The target was a DUF2383 domain-containing protein from Alphaproteobacteria.

Target sequence: MDKAMALAHLALAERHIARGYEHLASQTRIVANLENAGHDTAMAQSLLETFRDIQRIHLADRDRIKRELAAFPGHS

Starting antibody Fv, numbered sequentially along each chain: VH: QVQLVESGGGVVQPGRSLRLSCAASGFTFSGATMHWVRQAPGKGLEWVAVIRSNGSKEYSVDSVKGRFTISRDNSKNTLFLQMNSLRAEDTAVYYCAKQSFTTFWDIILSVWGQGTTVTVSS VL: QSVLTQPPSVSAAPGQKVTISCSGSSSIIGGRLMSWYQQLPGTAPKLLIYDDSKRPSGIPDRFSGSKSGTSTTLGITGLQTGDEADYYCGTGDIVTSAWVFGGGTKLTVL

Modelled complex:
């Protein structure tokens, strides 16, 4: 894989991360509102855990791509 | 009312093991992220470990990795900390804490137990 | 791993005002909401301030929080002897829940 393809892959990974944080923001608000109202949060927290797991995967993918990019020879 | 009660502390020699328990009540334990936090005598609070609600993902401070294991039994509303290969620097009061999420998309340690004391000495 | 820095101690007379700072890396302070915890002598910590500036039910309004740049601040007015305690700032990663506390500040009311 050349450097240009790795950079495009990094840009895609960053877009997934941004979308993932939007999902986290929406779902944490739902959980907090249910807690404040004294309602059961189990189902909402289960979905939140899924979004947190997916985001961890996106972050790990970006970190892997960054390590691959650091291994390319620099222009010097 | 939300309550956390730690137990299982004691005096042990270096290299030995202890298992701490935290009994939870007053909230849906199976949905909550739970933490262990310790405080050495005369020192500040140190975060030790966290376990997510389904028990499938845990994180810990580097100084305890490979020695301490956080776990939970949702059927018994109980959080655990298995502490192996104990060292003198593990001497502390150990607190369990319940995490809550805020409406501004952040996390807080909203409820704390009163702590259980672990002393590691020869 | 980020370090949150607090002064080791502060002191003031009853009735006065004190502030306790908490500073750290820009990735922590500048991008996250902070919480504050009070630990009275011989007791467990309790939540004092969350979301930088909000008070849980039961916390009097003489306790306040604010943020400026890469520093967050706990303010206490109308100091009472019962406010003598250790105060900790803290924050966690919304994705992993990994957590960090500041080193703590001992408040003495003279």
């Amino acid at each position: 894989m050349d450097k240009a393809m790795a950079l495009a892959h990094l840009a895609l990974a960053e877009r997934h991360i941004a979308r993932g944080y939007e999902h986290l923001a929406s779902q944490t608000r739902i959980v907090a509102n249910l807690e404040n109202a004294g309602h059961d949060t189990a189902m909402a927290q289960s979905l939140l855990e899924t979004f947190r797991d997916i985001q961890r995967i996106h972050l790990a993918d970006r970190d892997r791509i960054k390590r691959e990019l650091a291994a390319f020879p620099g222009h010097s | 009312q939300v309550q956390l009660v730690e137990s299982g502390g004691g005096v042990v020699q270096p290299g030995r093991s202890l298992r701490l328990s935290c009994a939870a009540s007053g909230f849906t334990f199976s949905g909550a992220t739970m933490h262990w936090v310790r405080q050495a005598p005369g020192k500040g609070l140190e975060w030790v470990a966290v376990i997510r609600s389904n028990g499938s993902k845990e994180y810990s401070v580097d100084s305890v990795k490979g020695r301490f294991t956080i776990s939970r039994d949702n059927s018994k509303n109980t959080l655990f900390l298995q502490m192996n290969s104990l060292r003198a620097e593990d001497t502390a009061v150990y607190y369990c804490a319940k995490q809550s999420f805020t409406t501004f998309w952040d996390i807080i340690l909203s409820v704390w137990g009163q702590g259980t004391t672990v002393t590691v000495s020869s | 791993q980020s370090v949150l820095t607090q002064p080791p101690s502060v002191s003031a007379a009853p009735g006065q005002k004190v502030t306790i700072s908490c500073s750290g890396s820009s990735s922590i302070i500048g991008g996250r909401l902070m919480s504050w915890y009070q630990q009275l002598p011989g007791t467990a910590p309790k939540l004092l301030i969350y979301d930088d500036s909000k008070r849980p039910s039961g916390i009097p309004d003489r306790f306040s929080g604010s943020k400026s740049g890469t520093s967050t601040t706990l303010g206490i007015t109308g100091l009472q002897t019962g406010d003598e305690a250790d105060y900790y700032c803290g924050t966690g990663d919304i994705v992993t829940s990994a957590w960090v506390f500041g080193g703590g500040t001992k408040l003495t009311v003279l």

All structures here were predicted, and every effect on binding reflects a calculation on the interface rather than a laboratory measurement.

The first mutant, heavy W105F, changed a CDR-H3 tryptophan that lay against A25 and T28 on a target helix. Computed binding went up, and the mutation was kept. The phenylalanine retained both contacts and also reached target Y21 and L24, suggesting that the smaller ring settled more easily along the helix.

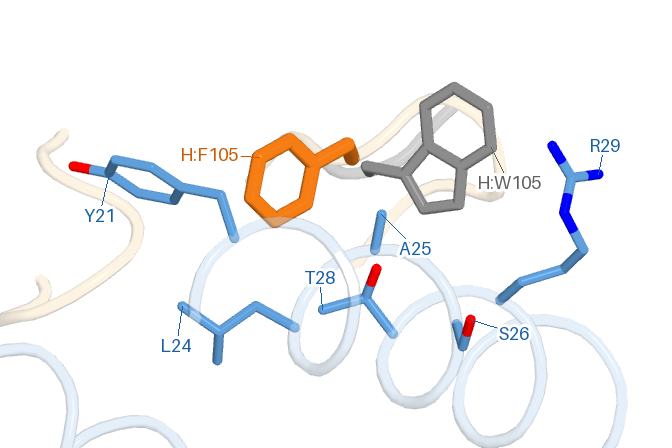
Heavy W105F, with the old side chain in gray, the new one in orange, and target residues including Y21, L24, A25 and T28 in blue. Each close-up shows one of several predicted models, with close polar atoms joined by dashes; the discussion ignores those that don't recur across predictions.

Heavy S53Y replaced a CDR-H2 serine that only grazed target E49. Computed binding went down, so the serine stayed. The tyrosine packed against target Q45, but heavy T33 lost its hydrogen bond to target R52, and heavy R52 lost its links to target D53 and the E49 backbone. Accommodating the ring may have cost more than its packing returned in this background.

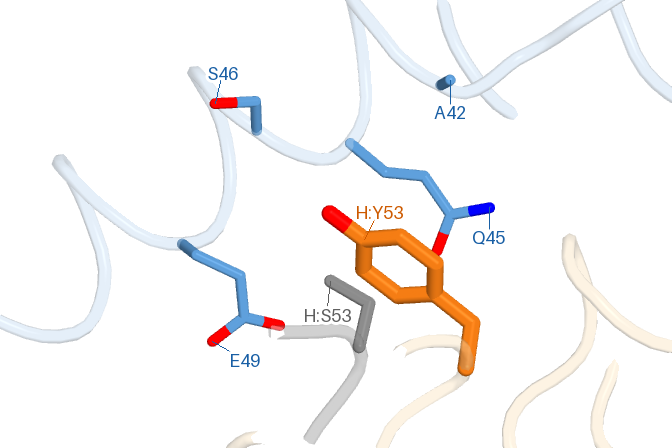
Heavy S53Y beside target A42, Q45, S46 and E49.

Heavy K98R + heavy S100L + light I94N altered three polar contact points: respectively, a salt bridge to target E35, a hydrogen bond to the same glutamate, and a backbone hydrogen bond to target R52. Computed binding fell sharply, and the mutant was dropped. It could not be placed reliably on the target. Disturbing both partners of E35 was a plausible cause, although the mutations were not separated.

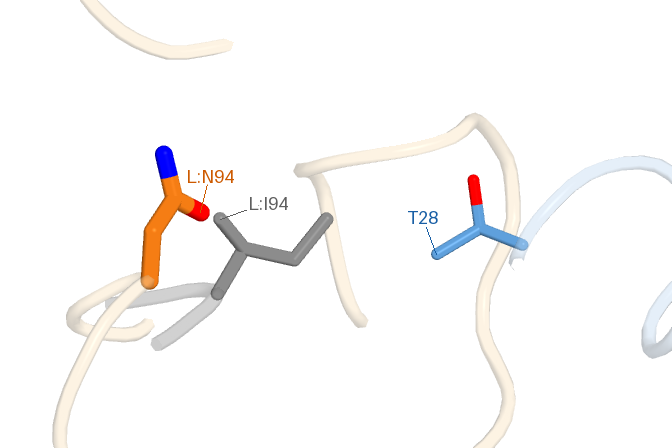
Light I94N near target T28, overlaid on the earlier design's pose.

Heavy S53Y + F105A + D106G combined the CDR-H2 tyrosine with two smaller CDR-H3 residues. Heavy S53 had grazed target E49, heavy F105 had covered target Y21, L24, A25 and T28, and heavy D106 had lacked a stable contact. A large rise in computed binding made this the best design so far. The alanine still met target A25 and T28, the glycine brushed T28, and the tyrosine packed against Q45. The polar contacts lost with S53Y alone were lost again, but heavy K57 now formed salt bridges with target E49 and D53. Trimming CDR-H3 may have let the antibody reseat in a way that accommodated the tyrosine.

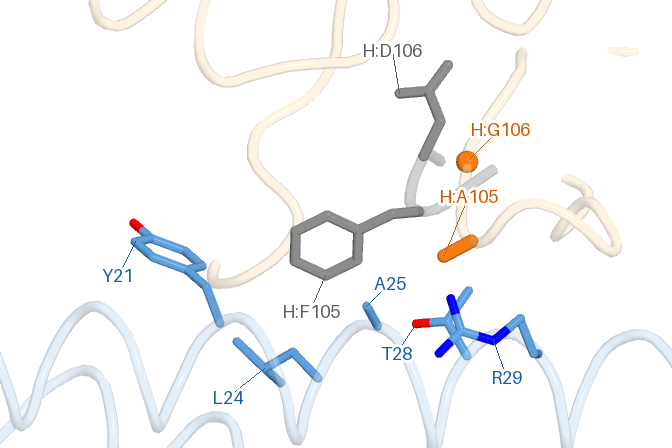
Heavy F105A + D106G with target Y21, L24, A25, T28 and R29.

In heavy F101V + light V95I + light T96N, the original phenylalanine had rested on target T28, V31, A32 and L48, the valine on target Q55 and R56, and the threonine on nothing consistently. Computed binding went down steeply, and none of the mutations was retained. With no dependable model of the complex, contacts could not explain the result, though shrinking heavy F101 probably contributed.

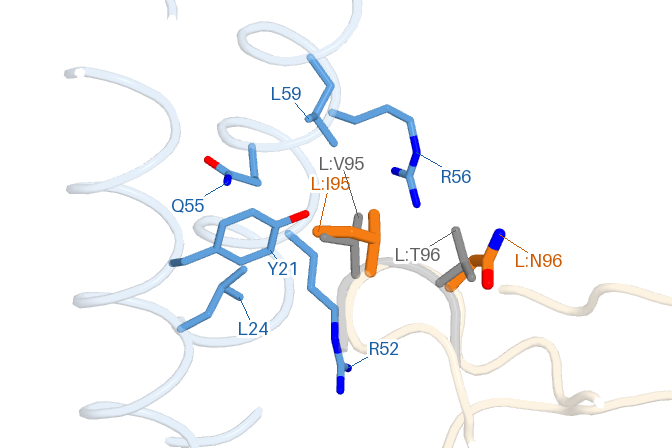
Light V95I + T96N near target Y21, R52, Q55, R56 and L59.

Heavy G31N added a side chain to a CDR-H1 glycine whose backbone hydrogen-bonded to target Q45. Computed binding was essentially unchanged, and the mutation was not adopted. The backbone bond persisted, and the new amide found no partner.

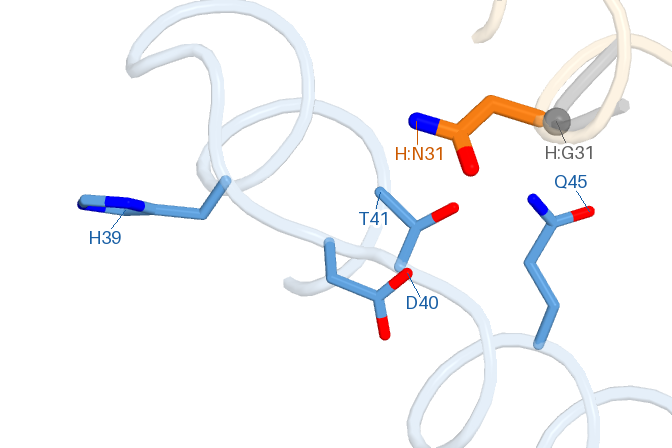
Heavy G31N beside target H39, D40, T41 and Q45.

Heavy F101L put an aliphatic side chain in place of the ring that covered target T28, V31, A32 and L48. Computed binding held steady, leaving the best design so far as it was. Leucine reached only target T28 and V31, but heavy T103 took up the contact with target A32. A fairly large hydrophobic residue therefore seemed sufficient, even without a ring.

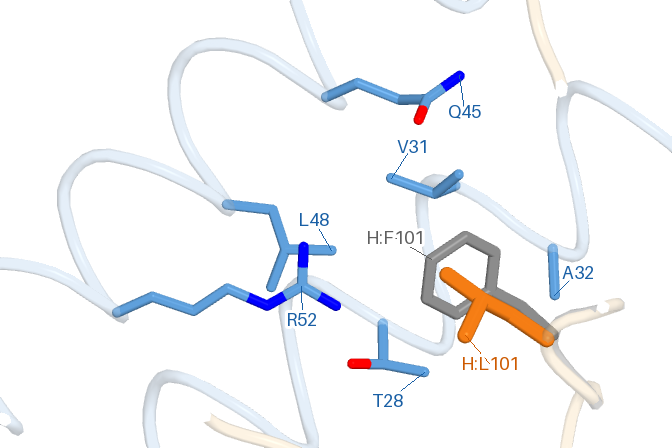
Heavy F101L with target T28, V31, A32 and L48.

Heavy F101W + T103I enlarged the ring on that same patch and replaced a threonine that skimmed target R29, A32, N33 and N36. The pair lowered computed binding and was discarded. Tryptophan kept the phenylalanine's contacts and added target R52, while isoleucine packed against target A32. Light V95 and S97 gained hydrogen bonds to target R52, but heavy K57 lost its salt bridge to target E49 and light I94 left target L24. Those losses may have outweighed the gains.

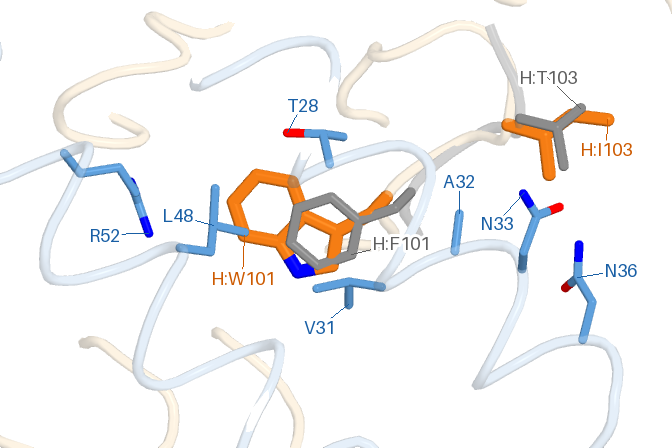
Heavy F101W + T103I among target T28, V31, A32, N33, N36, L48 and R52.

Heavy G31N + F104N changed the glycine bonded through its backbone to target Q45, along with a CDR-H3 phenylalanine in marginal contact with target R29. Computed binding rose, and both mutations were carried forward. Heavy N104 remained peripheral, but heavy N31 now hydrogen-bonded to D40 and T41 in a target loop, and heavy Y53 to the backbone of target A42 and S46. Because G31N alone had been neutral, F104N appeared necessary for the gain, perhaps because removing a little-used ring let CDR-H1 and CDR-H2 sit closer.

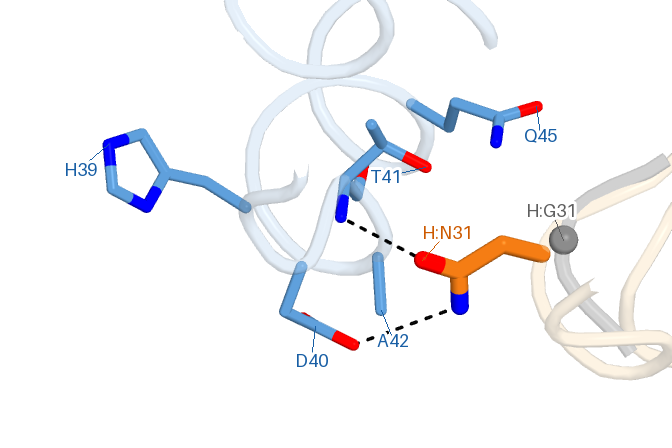
Heavy G31N with target H39, D40, T41, A42 and Q45.

Heavy F101K + light V95L substituted the ring over target T28, V31, A32 and L48 and lengthened a CDR-L3 valine that touched target Y21 and Q55. Computed binding dropped far below that of the best design so far, and the mutant was set aside. Its position on the target was uncertain. Placing a charge on a largely nonpolar patch was a likely cost, but the leucine could also have contributed.

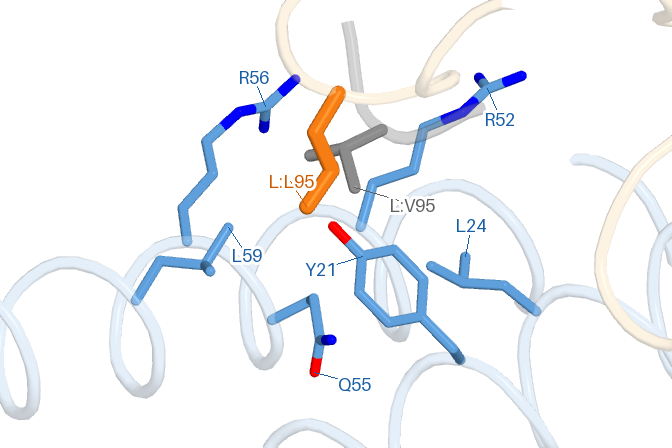
Light V95L near target Y21, L24, R52, Q55, R56 and L59.

Next came heavy R52N + F101V + A105Q. Heavy R52 had formed a salt bridge with target E49 while lying against the like-charged target R52; the phenylalanine had covered the nonpolar patch, and the alanine had met target A25 and T28. The result was a large fall in computed binding, and nothing was kept. Asparagine made a hydrogen bond to target E49 in place of the salt bridge, valine missed target V31 and L48, and glutamine lost target T28. Thinner CDR-H3 packing was a probable explanation.

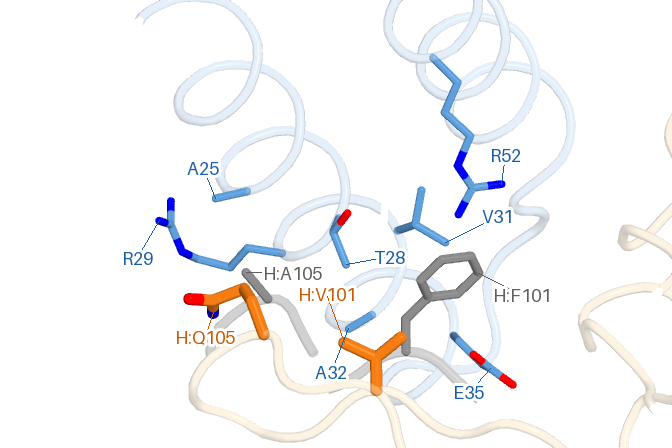
Heavy F101V + A105Q with target A25, T28, V31 and A32.

Heavy N104W placed a large ring where the asparagine had just reached target R29. Computed binding declined, so the asparagine remained. Tryptophan touched R29 no more firmly, while heavy N31 lost hydrogen bonds to target D40 and the T41 backbone, and heavy Y53 lost its bond to target A42. This supported the idea that bulk at heavy position 104 acted indirectly, by changing how the other loops sat.

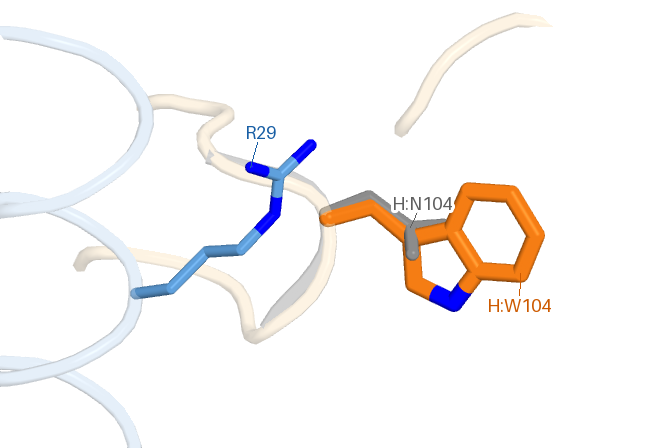
Heavy N104W beside target R29.

Heavy R52N + heavy S100T + light I94K replaced the arginine paired with target E49, a serine at the edge of target E35, and an isoleucine that lay on target Y21 and bonded through its backbone to target R52. Computed binding stayed about level, and the mutant was not taken forward. The lysine preserved both light-chain contacts, whereas the asparagine scarcely reached E49 and the threonine had no lasting contact. Relief of the repulsion between heavy R52 and target R52, with new hydrogen bonds from light V95 and S97 to that target residue, may have offset the lost polar contacts.

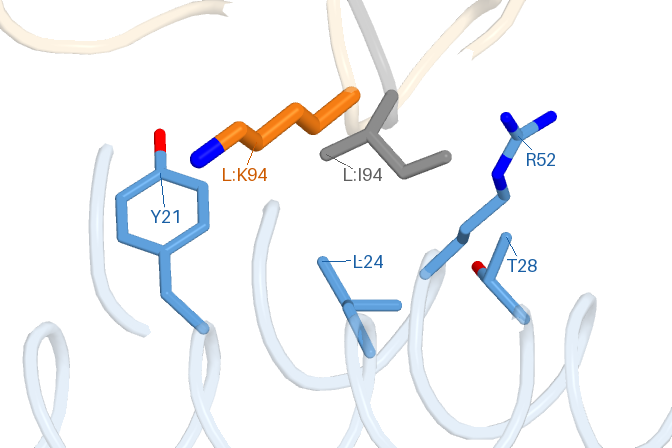
Light I94K with target Y21, L24, T28 and R52.

Heavy S100N + A105Y changed the serine bordering target E35 and the alanine seated against target A25 and T28. Computed binding went down by a wide margin, and the pair was rejected. Asparagine still only brushed E35, while tyrosine kept A25 but lost T28. Hydrogen bonds formed to target R29 and R52, yet heavy N31 and Y53 gave up some of theirs. Renewed bulk at heavy position 105 was the likelier cause, although it was not tested alone.

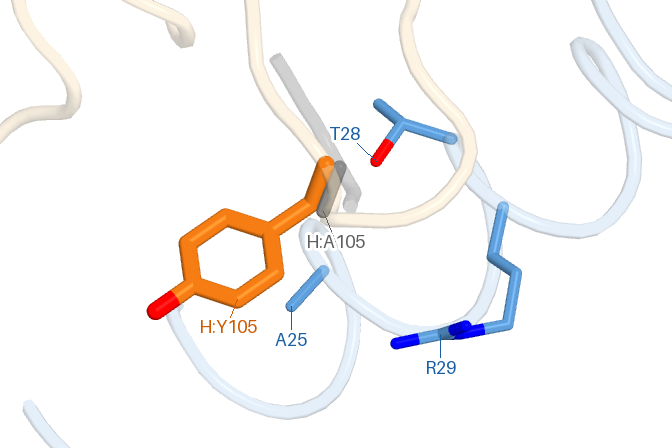
Heavy A105Y near target A25, T28 and R29.

Heavy F101V, now on its own, shortened the side chain spanning target T28, V31, A32 and L48. Computed binding fell, and the phenylalanine was retained. Valine no longer reached target L48, and heavy N31 and Y53 again lost hydrogen bonds. Leucine had also missed L48 without penalty, so valine's smaller volume or branched shape probably mattered more than that one contact.

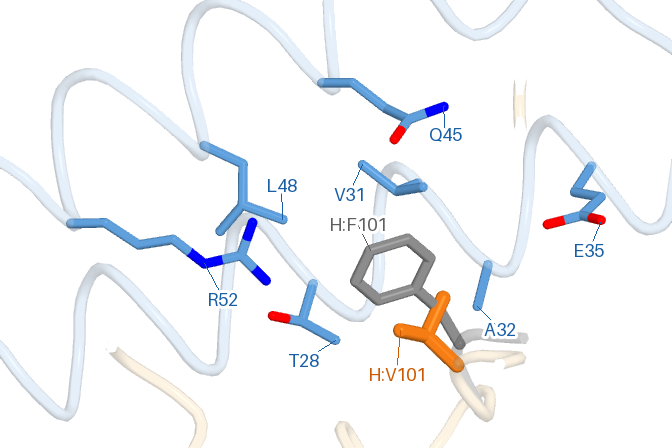
Heavy F101V with target T28, V31, A32 and L48.

The best design overall carried heavy G31N + S53Y + F104N + W105A + D106G, with the light chain unchanged. Its computed binding was far above that of the starting antibody, and its interface was predicted with confidence.

Final sequence: VH: QVQLVESGGGVVQPGRSLRLSCAASGFTFSNATMHWVRQAPGKGLEWVAVIRYNGSKEYSVDSVKGRFTISRDNSKNTLFLQMNSLRAEDTAVYYCAKQSFTTNAGIILSVWGQGTTVTVSS VL: QSVLTQPPSVSAAPGQKVTISCSGSSSIIGGRLMSWYQQLPGTAPKLLIYDDSKRPSGIPDRFSGSKSGTSTTLGITGLQTGDEADYYCGTGDIVTSAWVFGGGTKLTVL

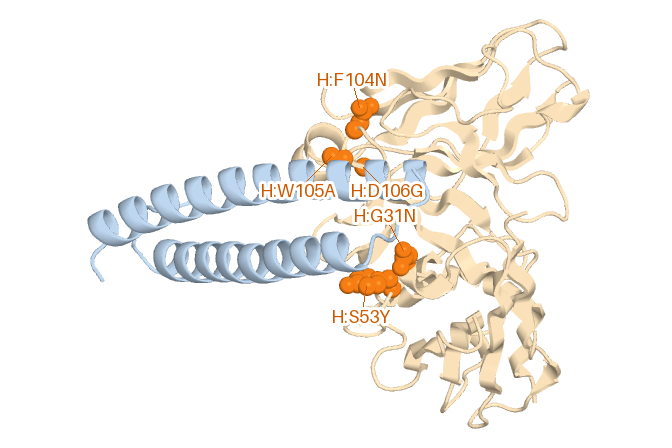
The final complex, with the target in pale blue, the antibody in pale orange, and side chains that differ from the start as orange spheres.

The predictions favored a sizeable hydrophobic residue, phenylalanine or leucine, at heavy 101, facing the patch formed by target T28, V31, A32 and L48. They also favored compact residues further along CDR-H3: asparagine at heavy 104, alanine at 105 against target A25 and T28, and glycine at 106, the last two introduced together. In that setting, heavy N31 and Y53 supplied hydrogen bonds from target D40 to S46, although neither had helped alone. Positive side chains met the target's acidic residues, heavy K98 at E35 and heavy K57 at E49 and D53, while heavy R52 was replaceable in one combination. Light I94 and V95 provided aliphatic packing around target Y21 and Q55. The predictions argued against valine at heavy 101 and large rings at heavy 104 or 105. Less certainly, since the evidence came from combined mutations, they disfavored lysine or tryptophan at heavy 101, glutamine at heavy 105, and changing both partners of target E35 at once.